# Mutating a minibinder against regulatory protein RecX

Target, RecX from the Bacteroidota/Chlorobiota group: MMPFFISMNKIVNIRLKNENYAIIDFESGPSLTVPKMLVYEMGLRKGDELPEEAITALKIENDLHSCENKALDYLARRLHSSMELRRKLMQKGFPKETIEQIVVKMRSLKYLDDRKYAELLVNESINLRHEGTQKIRARLMEKGISKEIIQEVLSIGEVASFEDENIKLIADKKLFTLKKRFTDMKAVTQKLTAYLLSKGFSYQTIRNYLRNTDQDSDLDGD

Starting binder: MADSREVAERLKKFLEEHAEELEEIYGPRTFEQFQKLFRILERGGDDELIRILFEALRRELRRR

This is the structural model for those sequences.
Amino acid sequence: MMPFFISMNKIVNIRLKNENYAIIDFESGPSLTVPKMLVYEMGLRKGDELPEEAITALKIENDLHSCENKALDYLARRLHSSMELRRKLMQKGFPKETIEQIVVKMRSLKYLDDRKYAELLVNESINLRHEGTQKIRARLMEKGISKEIIQEVLSIGEVASFEDENIKLIADKKLFTLKKRFTDMKAVTQKLTAYLLSKGFSYQTIRNYLRNTDQDSDLDGD
Amino acid sequence: MADSREVAERLKKFLEEHAEELEEIYGPRTFEQFQKLFRILERGGDDELIRILFEALRRELRRR
Repeated sequence: MMPFFISMNKIVNIRLKNENYAIIDFESGPSLTVPKMLVYEMGLRKGDELPEEAITALKIENDLHSCENKALDYLARRLHSSMELRRKLMQKGFPKETIEQIVVKMRSLKYLDDRKYAELLVNESINLRHEGTQKIRARLMEKGISKEIIQEVLSIGEVASFEDENIKLIADKKLFTLKKRFTDMKAVTQKLTAYLLSKGFSYQTIRNYLRNTDQDSDLDGD
Repeated sequence: MADSREVAERLKKFLEEHAEELEEIYGPRTFEQFQKLFRILERGGDDELIRILFEALRRELRRR
């Protein structure tokens, strides 16, 4: 396990990639893409020999810089969960260690905030999508939100109270549509129940809706 | 543990203290490029990379 700290590698070429980047070709091993400014700052030239440890440090620094720029590009467009950003950066081919450092940095800078992300997702699910708690929980889990944050955001702001109101909004509309197509109220109720389950409402919430809807219909029968 | 300033300051002192030995091992041009790399890493706050470089240089001196 003795390290190879005196192993040197020779720069055999430095070539332009584009207006901002250069490629360093070494006598052995893979080429390294670096910012042009780094070449000038270090004074790198064809024929220079660098220890492998320095080449490794340059590669990791460039991966960190590129990964950070890409993360900032994603986050400038919209908020992401930590897992969502991690997945996108992995798809771009960044090393796992690099990605984890950038995710930690983005959290420290407040550009990632899983609690705020979860709060916004819950608000959208309740107020725009009119979904039940079970589907909201599944969405949060899919986005990698921790169990602790999920528990907190679903217990705040009377989410259970919104479920009873939300079911009425979408169930009344669906019931109206089903009654146009089917005359058998048993079939209508069965299809409505399946629909509401798919939207994330609990059996208890669905039962309460059905009881209240029957009661309201009775009141209309003057 | 050690904050980024402390790690960077320790490496800076190490490079100054052992400059002649490190120049002899790597040559003056390569040693100068090490110093420039250190400044780049310090400016970026890359403590883990500074620590890796520091450990490699310490091991090289211990071999002597």

All structures and outcomes here are computed predictions, plausible but unverified by experiment.

## Step 1

True or false: Q to Y at binder position 33 favors binding to the target.

False; predicted binding is weaker, so the starting design remains the parent, the best design so far. Q33, on helix 2, hydrogen-bonds to target D48 and the backbone of target G43. With tyrosine, the binder cannot be placed reliably. The bulky ring probably cannot reproduce the amide's hydrogen bonds.

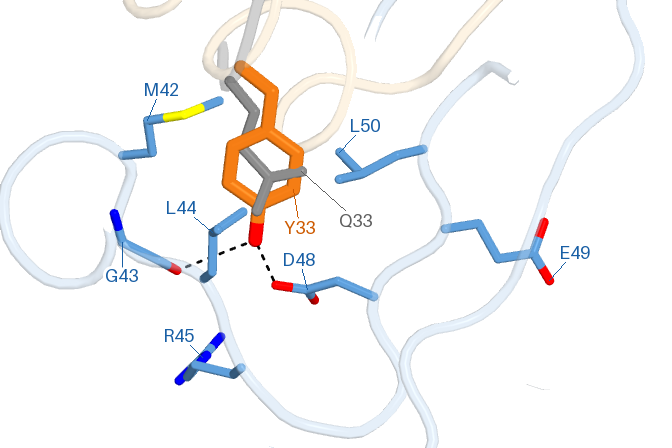
Q to Y at position 33, with the old side chain gray, the new one orange, and target residues, including G43 and D48, blue. In every panel, a dashed line is a polar contact in that particular model; the text counts only contacts that most of the models share.

## Step 2

F to I at position 34: good idea or bad idea for binding?

Good idea; predicted affinity rises sharply, and this becomes the parent. On helix 2, F34 rests against target P51 and A54, whereas isoleucine touches only P51. Elsewhere, binder I40 gains contact with target L38, and binder R59 forms a salt bridge with target E53. Removing the ring may let the helices settle more closely.

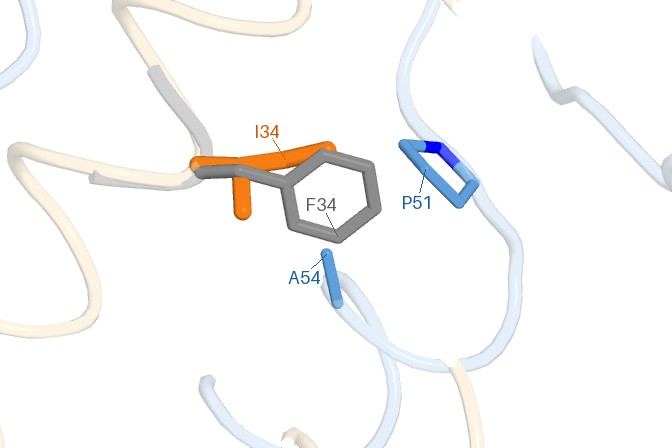
F to I at position 34, with target P51 and A54.

## Step 3

Is I to M at position 34 deleterious to binding?

No, it is predicted to be neutral, and the parent keeps I34. Methionine lies against target P51 just as isoleucine does. The site seems to accept either a branched or a flexible hydrophobic chain in place of the ring.

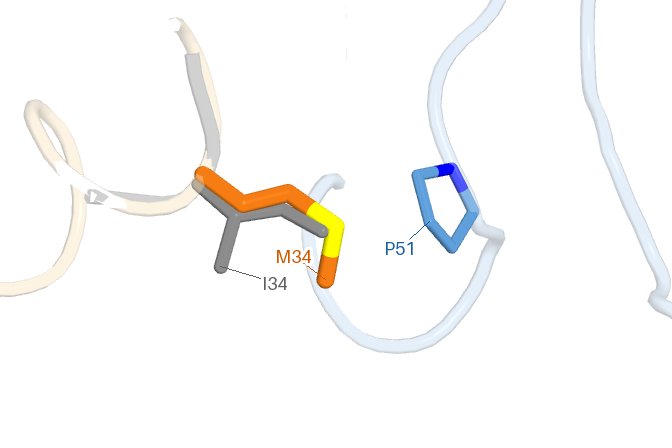
I to M at position 34, with target P51.

## Step 4

I'm considering ordering the variant with I to T at position 40 and R to E at position 63. Does it bind better or worse than the parent?

Much worse, by prediction, and neither mutation is kept. In the parent, I40 on helix 2 sits against target L38 and M42, and R63 on helix 3 touches target F4. The variant has no dependable binding arrangement. Threonine puts a hydroxyl into a hydrophobic contact and glutamate reverses a charge, so either could be responsible.

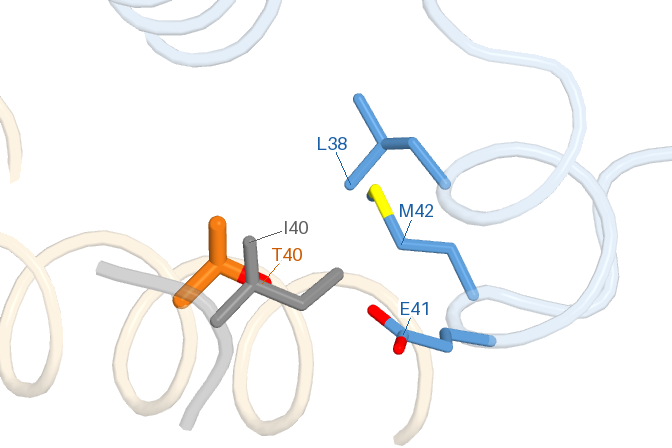
I to T at position 40, with target L38, E41 and M42.

## Step 5

True or false: A to P at position 56, together with E to A at position 60, favors binding.

False; the pair weakens modelled binding and is dropped. Both lie on helix 3. Proline retains alanine's contact with target E53, and A60 removes a negative charge near that glutamate. However, binder I40 loses target L38, and binder R59 loses its salt bridge to target E53. Proline lacks a backbone hydrogen-bond donor and may distort the helix, though this step cannot separate the mutations.

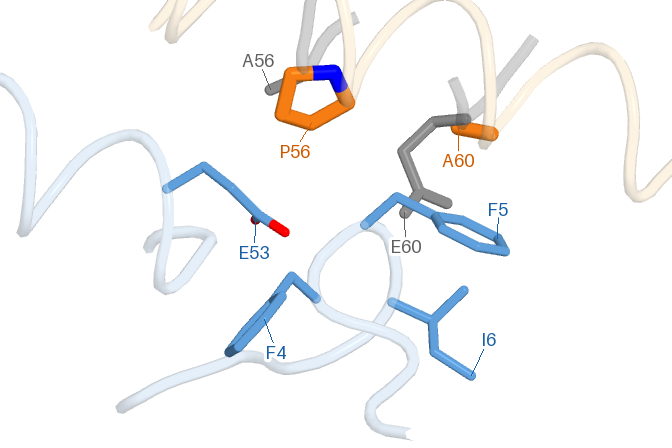
A to P at position 56 and E to A at position 60, with target F4, F5, I6 and E53.

## Step 6

How about E to A at position 60 alone: good idea or bad?

Good idea; computed affinity rises, and A60 joins the parent. The glutamate sits near the like charge of target E53, while alanine touches hydrophobic target I6. Relieved repulsion and the new contact may both help. This also points to proline as the liability in step 5.

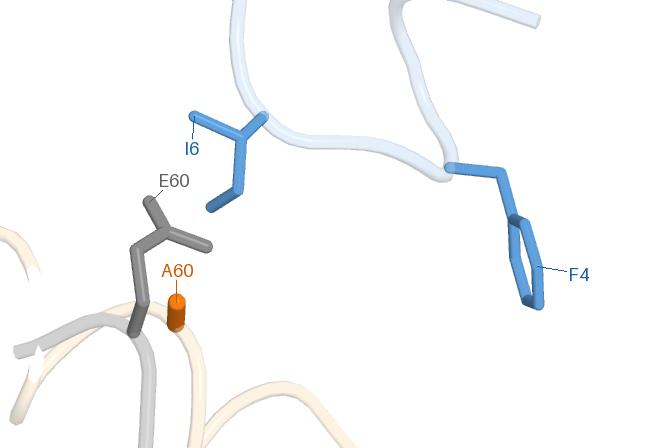
E to A at position 60, with target F4 and I6.

## Step 7

Is K to I at position 36, combined with L to R at position 49, deleterious?

Yes, strongly so in the prediction, and the parent stands. Binder K36 on helix 2 leans on target M42, and binder L49 on helix 3 lies against target I60 and E61. The variant yields no trustworthy complex. Arginine may fit poorly in leucine's place, or branched isoleucine may not substitute for lysine's long chain; neither is tested alone.

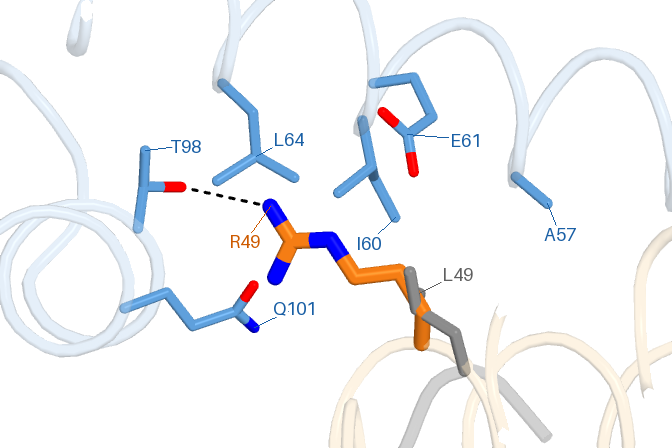
L to R at position 49, with target residues including A57, I60, E61 and L64.

## Step 8

If I order I to A at position 40, should I expect better or worse binding?

Far worse; expected binding falls steeply, so I40 stays. Isoleucine spans target L38 and M42, but alanine only grazes L38. Binder Q33 also loses its contact with target M42. This patch appears to need hydrophobic bulk, which would also fit the threonine variant in step 4.

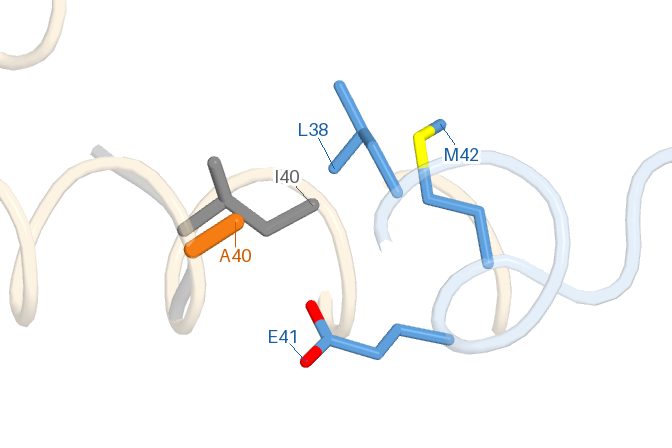
I to A at position 40, with target L38, E41 and M42.

## Step 9

True or false: relative to the parent, A to L at position 56 favors binding.

False; predicted binding declines, and A56 is retained. Leucine keeps the contact with target E53 and reaches target P51. Binder L49 gains target A57, while binder Q33 loses target M42. The larger side chain may shift the binder at the expense of helix 2, so added contacts need not mean a better design.

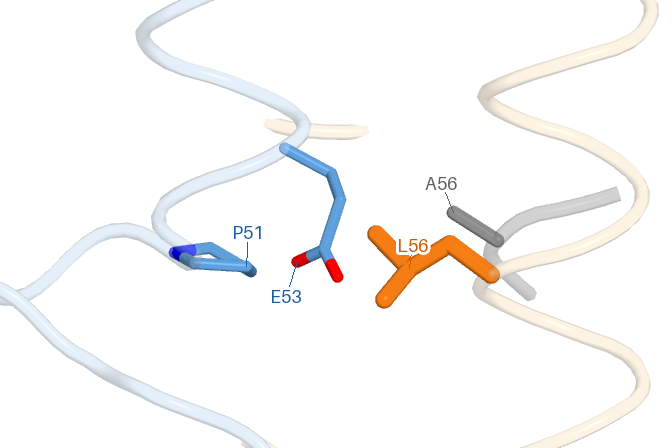
A to L at position 56, with target P51 and E53.

## Step 10

K to A at position 12 plus D to R at position 46: good idea or bad?

Good idea; modelled affinity improves, and both are carried forward. In the loop before helix 3, D46 sits near the like charge of target E61. Arginine instead forms a salt bridge with E61 and lies against it and target L64, despite the nearby positive charge of target K105. Binder L53 also picks up target E53 and A54, and binder R63 picks up target F4.

Position 12, on helix 1, has no lasting target contact with either residue. The charge reversal is thus the likelier cause, although it is not isolated.

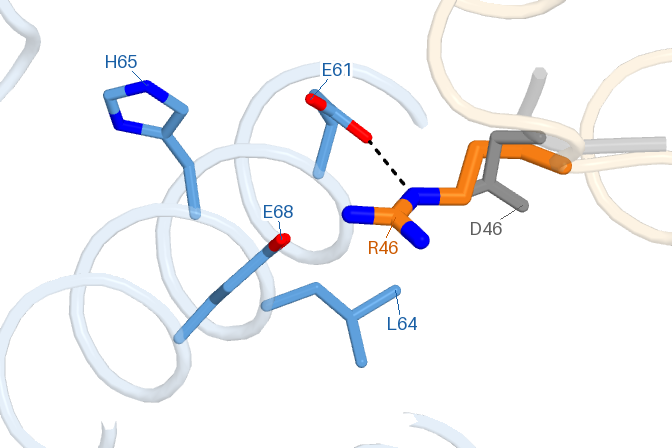
D to R at position 46, with target E61, L64, H65 and E68.

## Step 11

Is L to I at position 53 deleterious to binding?

No, the computed effect is neutral, and the parent keeps leucine. On helix 3, binder L53 touches target E53 and A54, whereas isoleucine touches target A54 and A57. The contact slides along the target helix in what looks like an even trade.

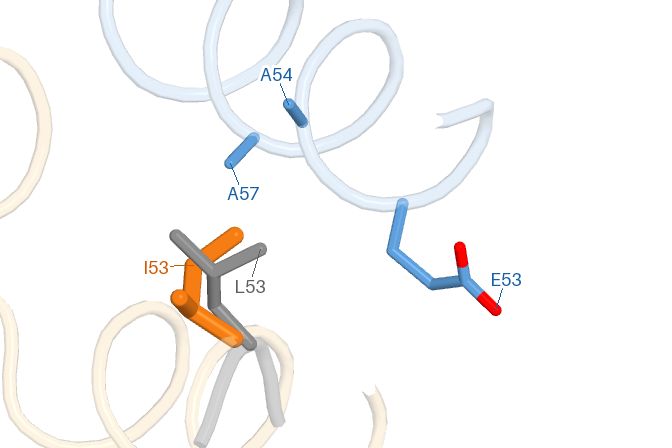
L to I at position 53, with target E53, A54 and A57.

## Step 12

I'm weighing an order for L to M at position 57. Is it better or worse than the parent?

Neither; predicted binding is about the same, and L57 remains. Neither side chain at this helix 3 position steadily engages the target. Binder Y26 loses its contact with target M8, apparently at little cost.

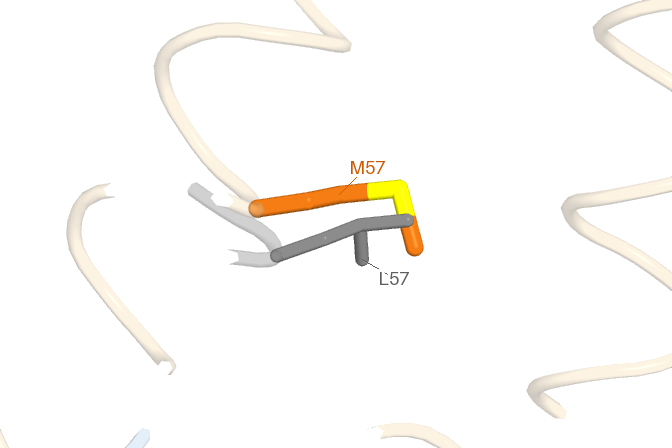
L to M at position 57, with no target residue near enough to draw.

## Step 13

True or false: R to Y at position 29 favors binding.

False; it is predicted to weaken binding greatly and is discarded. R29, on helix 2, forms a salt bridge with target D48, hydrogen-bonds to the backbone of target G43, and lies along target R45 despite their shared charge. The tyrosine variant's placement is uncertain. Losing arginine's charge and reach probably undoes a polar anchor shared with binder Q33.

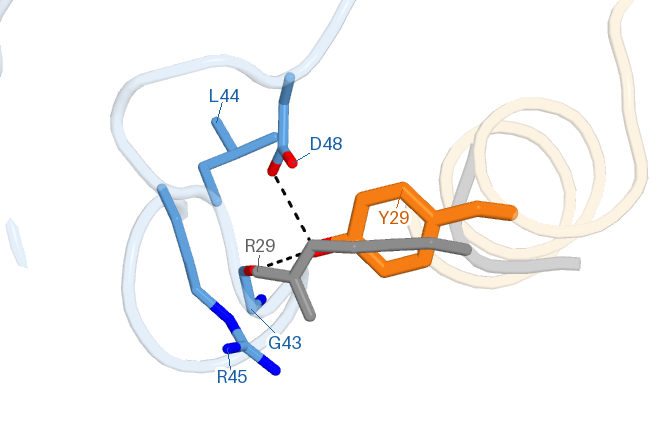
R to Y at position 29, with target G43, L44, R45 and D48.

## Step 14

E to Q at position 24 with K to I at position 36: good idea or bad?

Bad idea; modelled binding drops, and the parent is unchanged. Position 24, on helix 1, makes no persistent target contact either way. Binder K36 rests on target M42, but the variant docks differently, with I36 against target Y111. An exposed hydrophobic residue may encourage this other arrangement, though the pair alone cannot establish that.

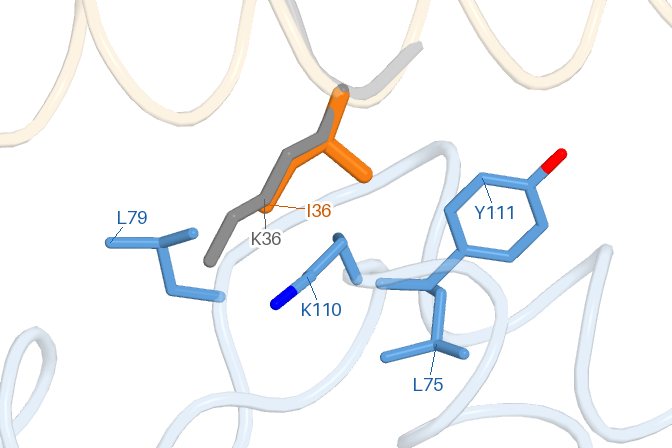
K to I at position 36, with the old binder laid onto the new pose beside target L75, L79, K110 and Y111.

## Step 15

Is T to A at position 30 deleterious?

No, predicted binding holds steady, and the parent retains T30. This helix 2 threonine hydrogen-bonds to the backbone of target E49, while alanine merely brushes target M8 and E49. Binder Y26 also loses target M8, and binder L53 loses target A54. The lost contacts do not explain the neutral result; the hydrogen bond may simply contribute little.

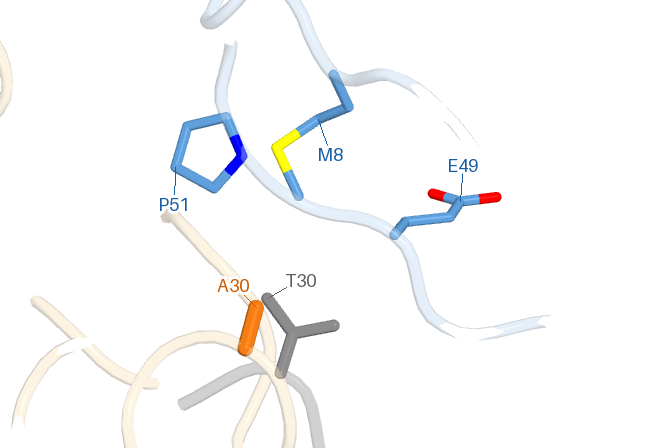
T to A at position 30, with target M8, E49 and P51.

## Step 16

Suppose I order E to Q at position 24 alone. Does it bind better or worse?

Neither; expected binding is about the same, so E24 stays. Neither glutamate nor glutamine holds a contact with the target. That makes isoleucine at position 36 the likely cause of the drop in step 14, and a possible contributor in step 7.

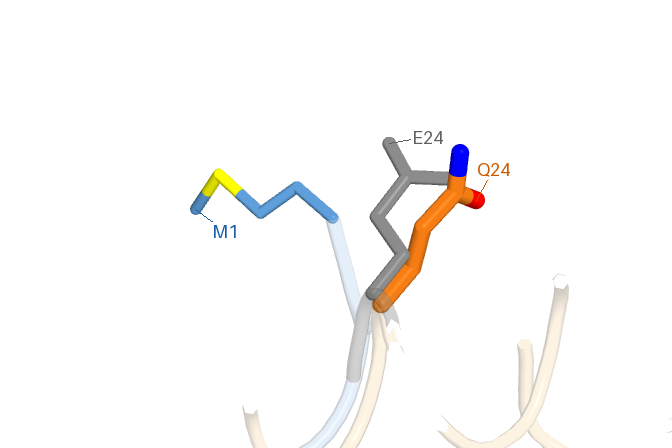
E to Q at position 24, with target M1.

## What does this target want from a binder?

The best design overall: MADSREVAERLAKFLEEHAEELEEIYGPRTFEQIQKLFRILERGGRDELIRILFEALRRALRRR

It carries K to A at position 12, F to I at position 34, D to R at position 46 and E to A at position 60. Its predicted binding is far better than the starting binder's, and its interface is modelled with confidence.

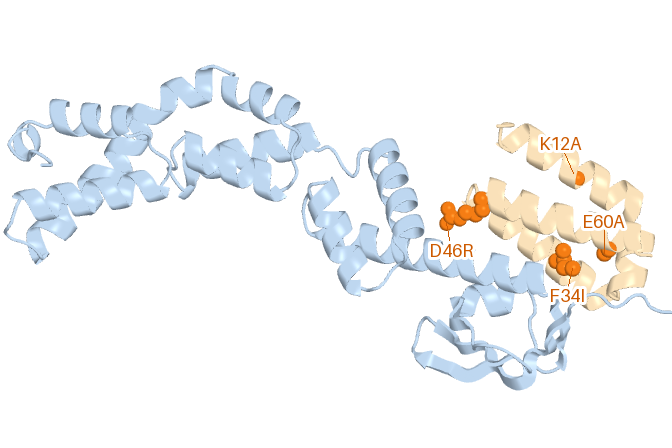
The whole final complex, with the target pale blue, the binder pale orange, and side chains that differ from the start as orange spheres.

The predictions favor an interface built around binder helix 2. They call for long polar side chains, R29 and Q33, facing target D48 and the G43 backbone, and a substantial hydrophobic one, I40, covering target L38 and M42. Beside target P51, binder position 34 does better with isoleucine or methionine than with phenylalanine. Lysine appears preferable to isoleucine at position 36.

Along the loop and helix 3, the predictions favor keeping acidic side chains away from the target's glutamates. Alanine suits position 60, and arginine probably suits position 46, opposite target E61. Position 56 fares best with small alanine, and binder L49 is worth keeping, though its role is not isolated. Binder positions 24, 30, 53 and 57 tolerate the substitutions tried.

The changes to avoid, on these predictions, are tyrosine at position 29 or 33, a small side chain at 40, leucine and probably proline at 56, and probably isoleucine at 36.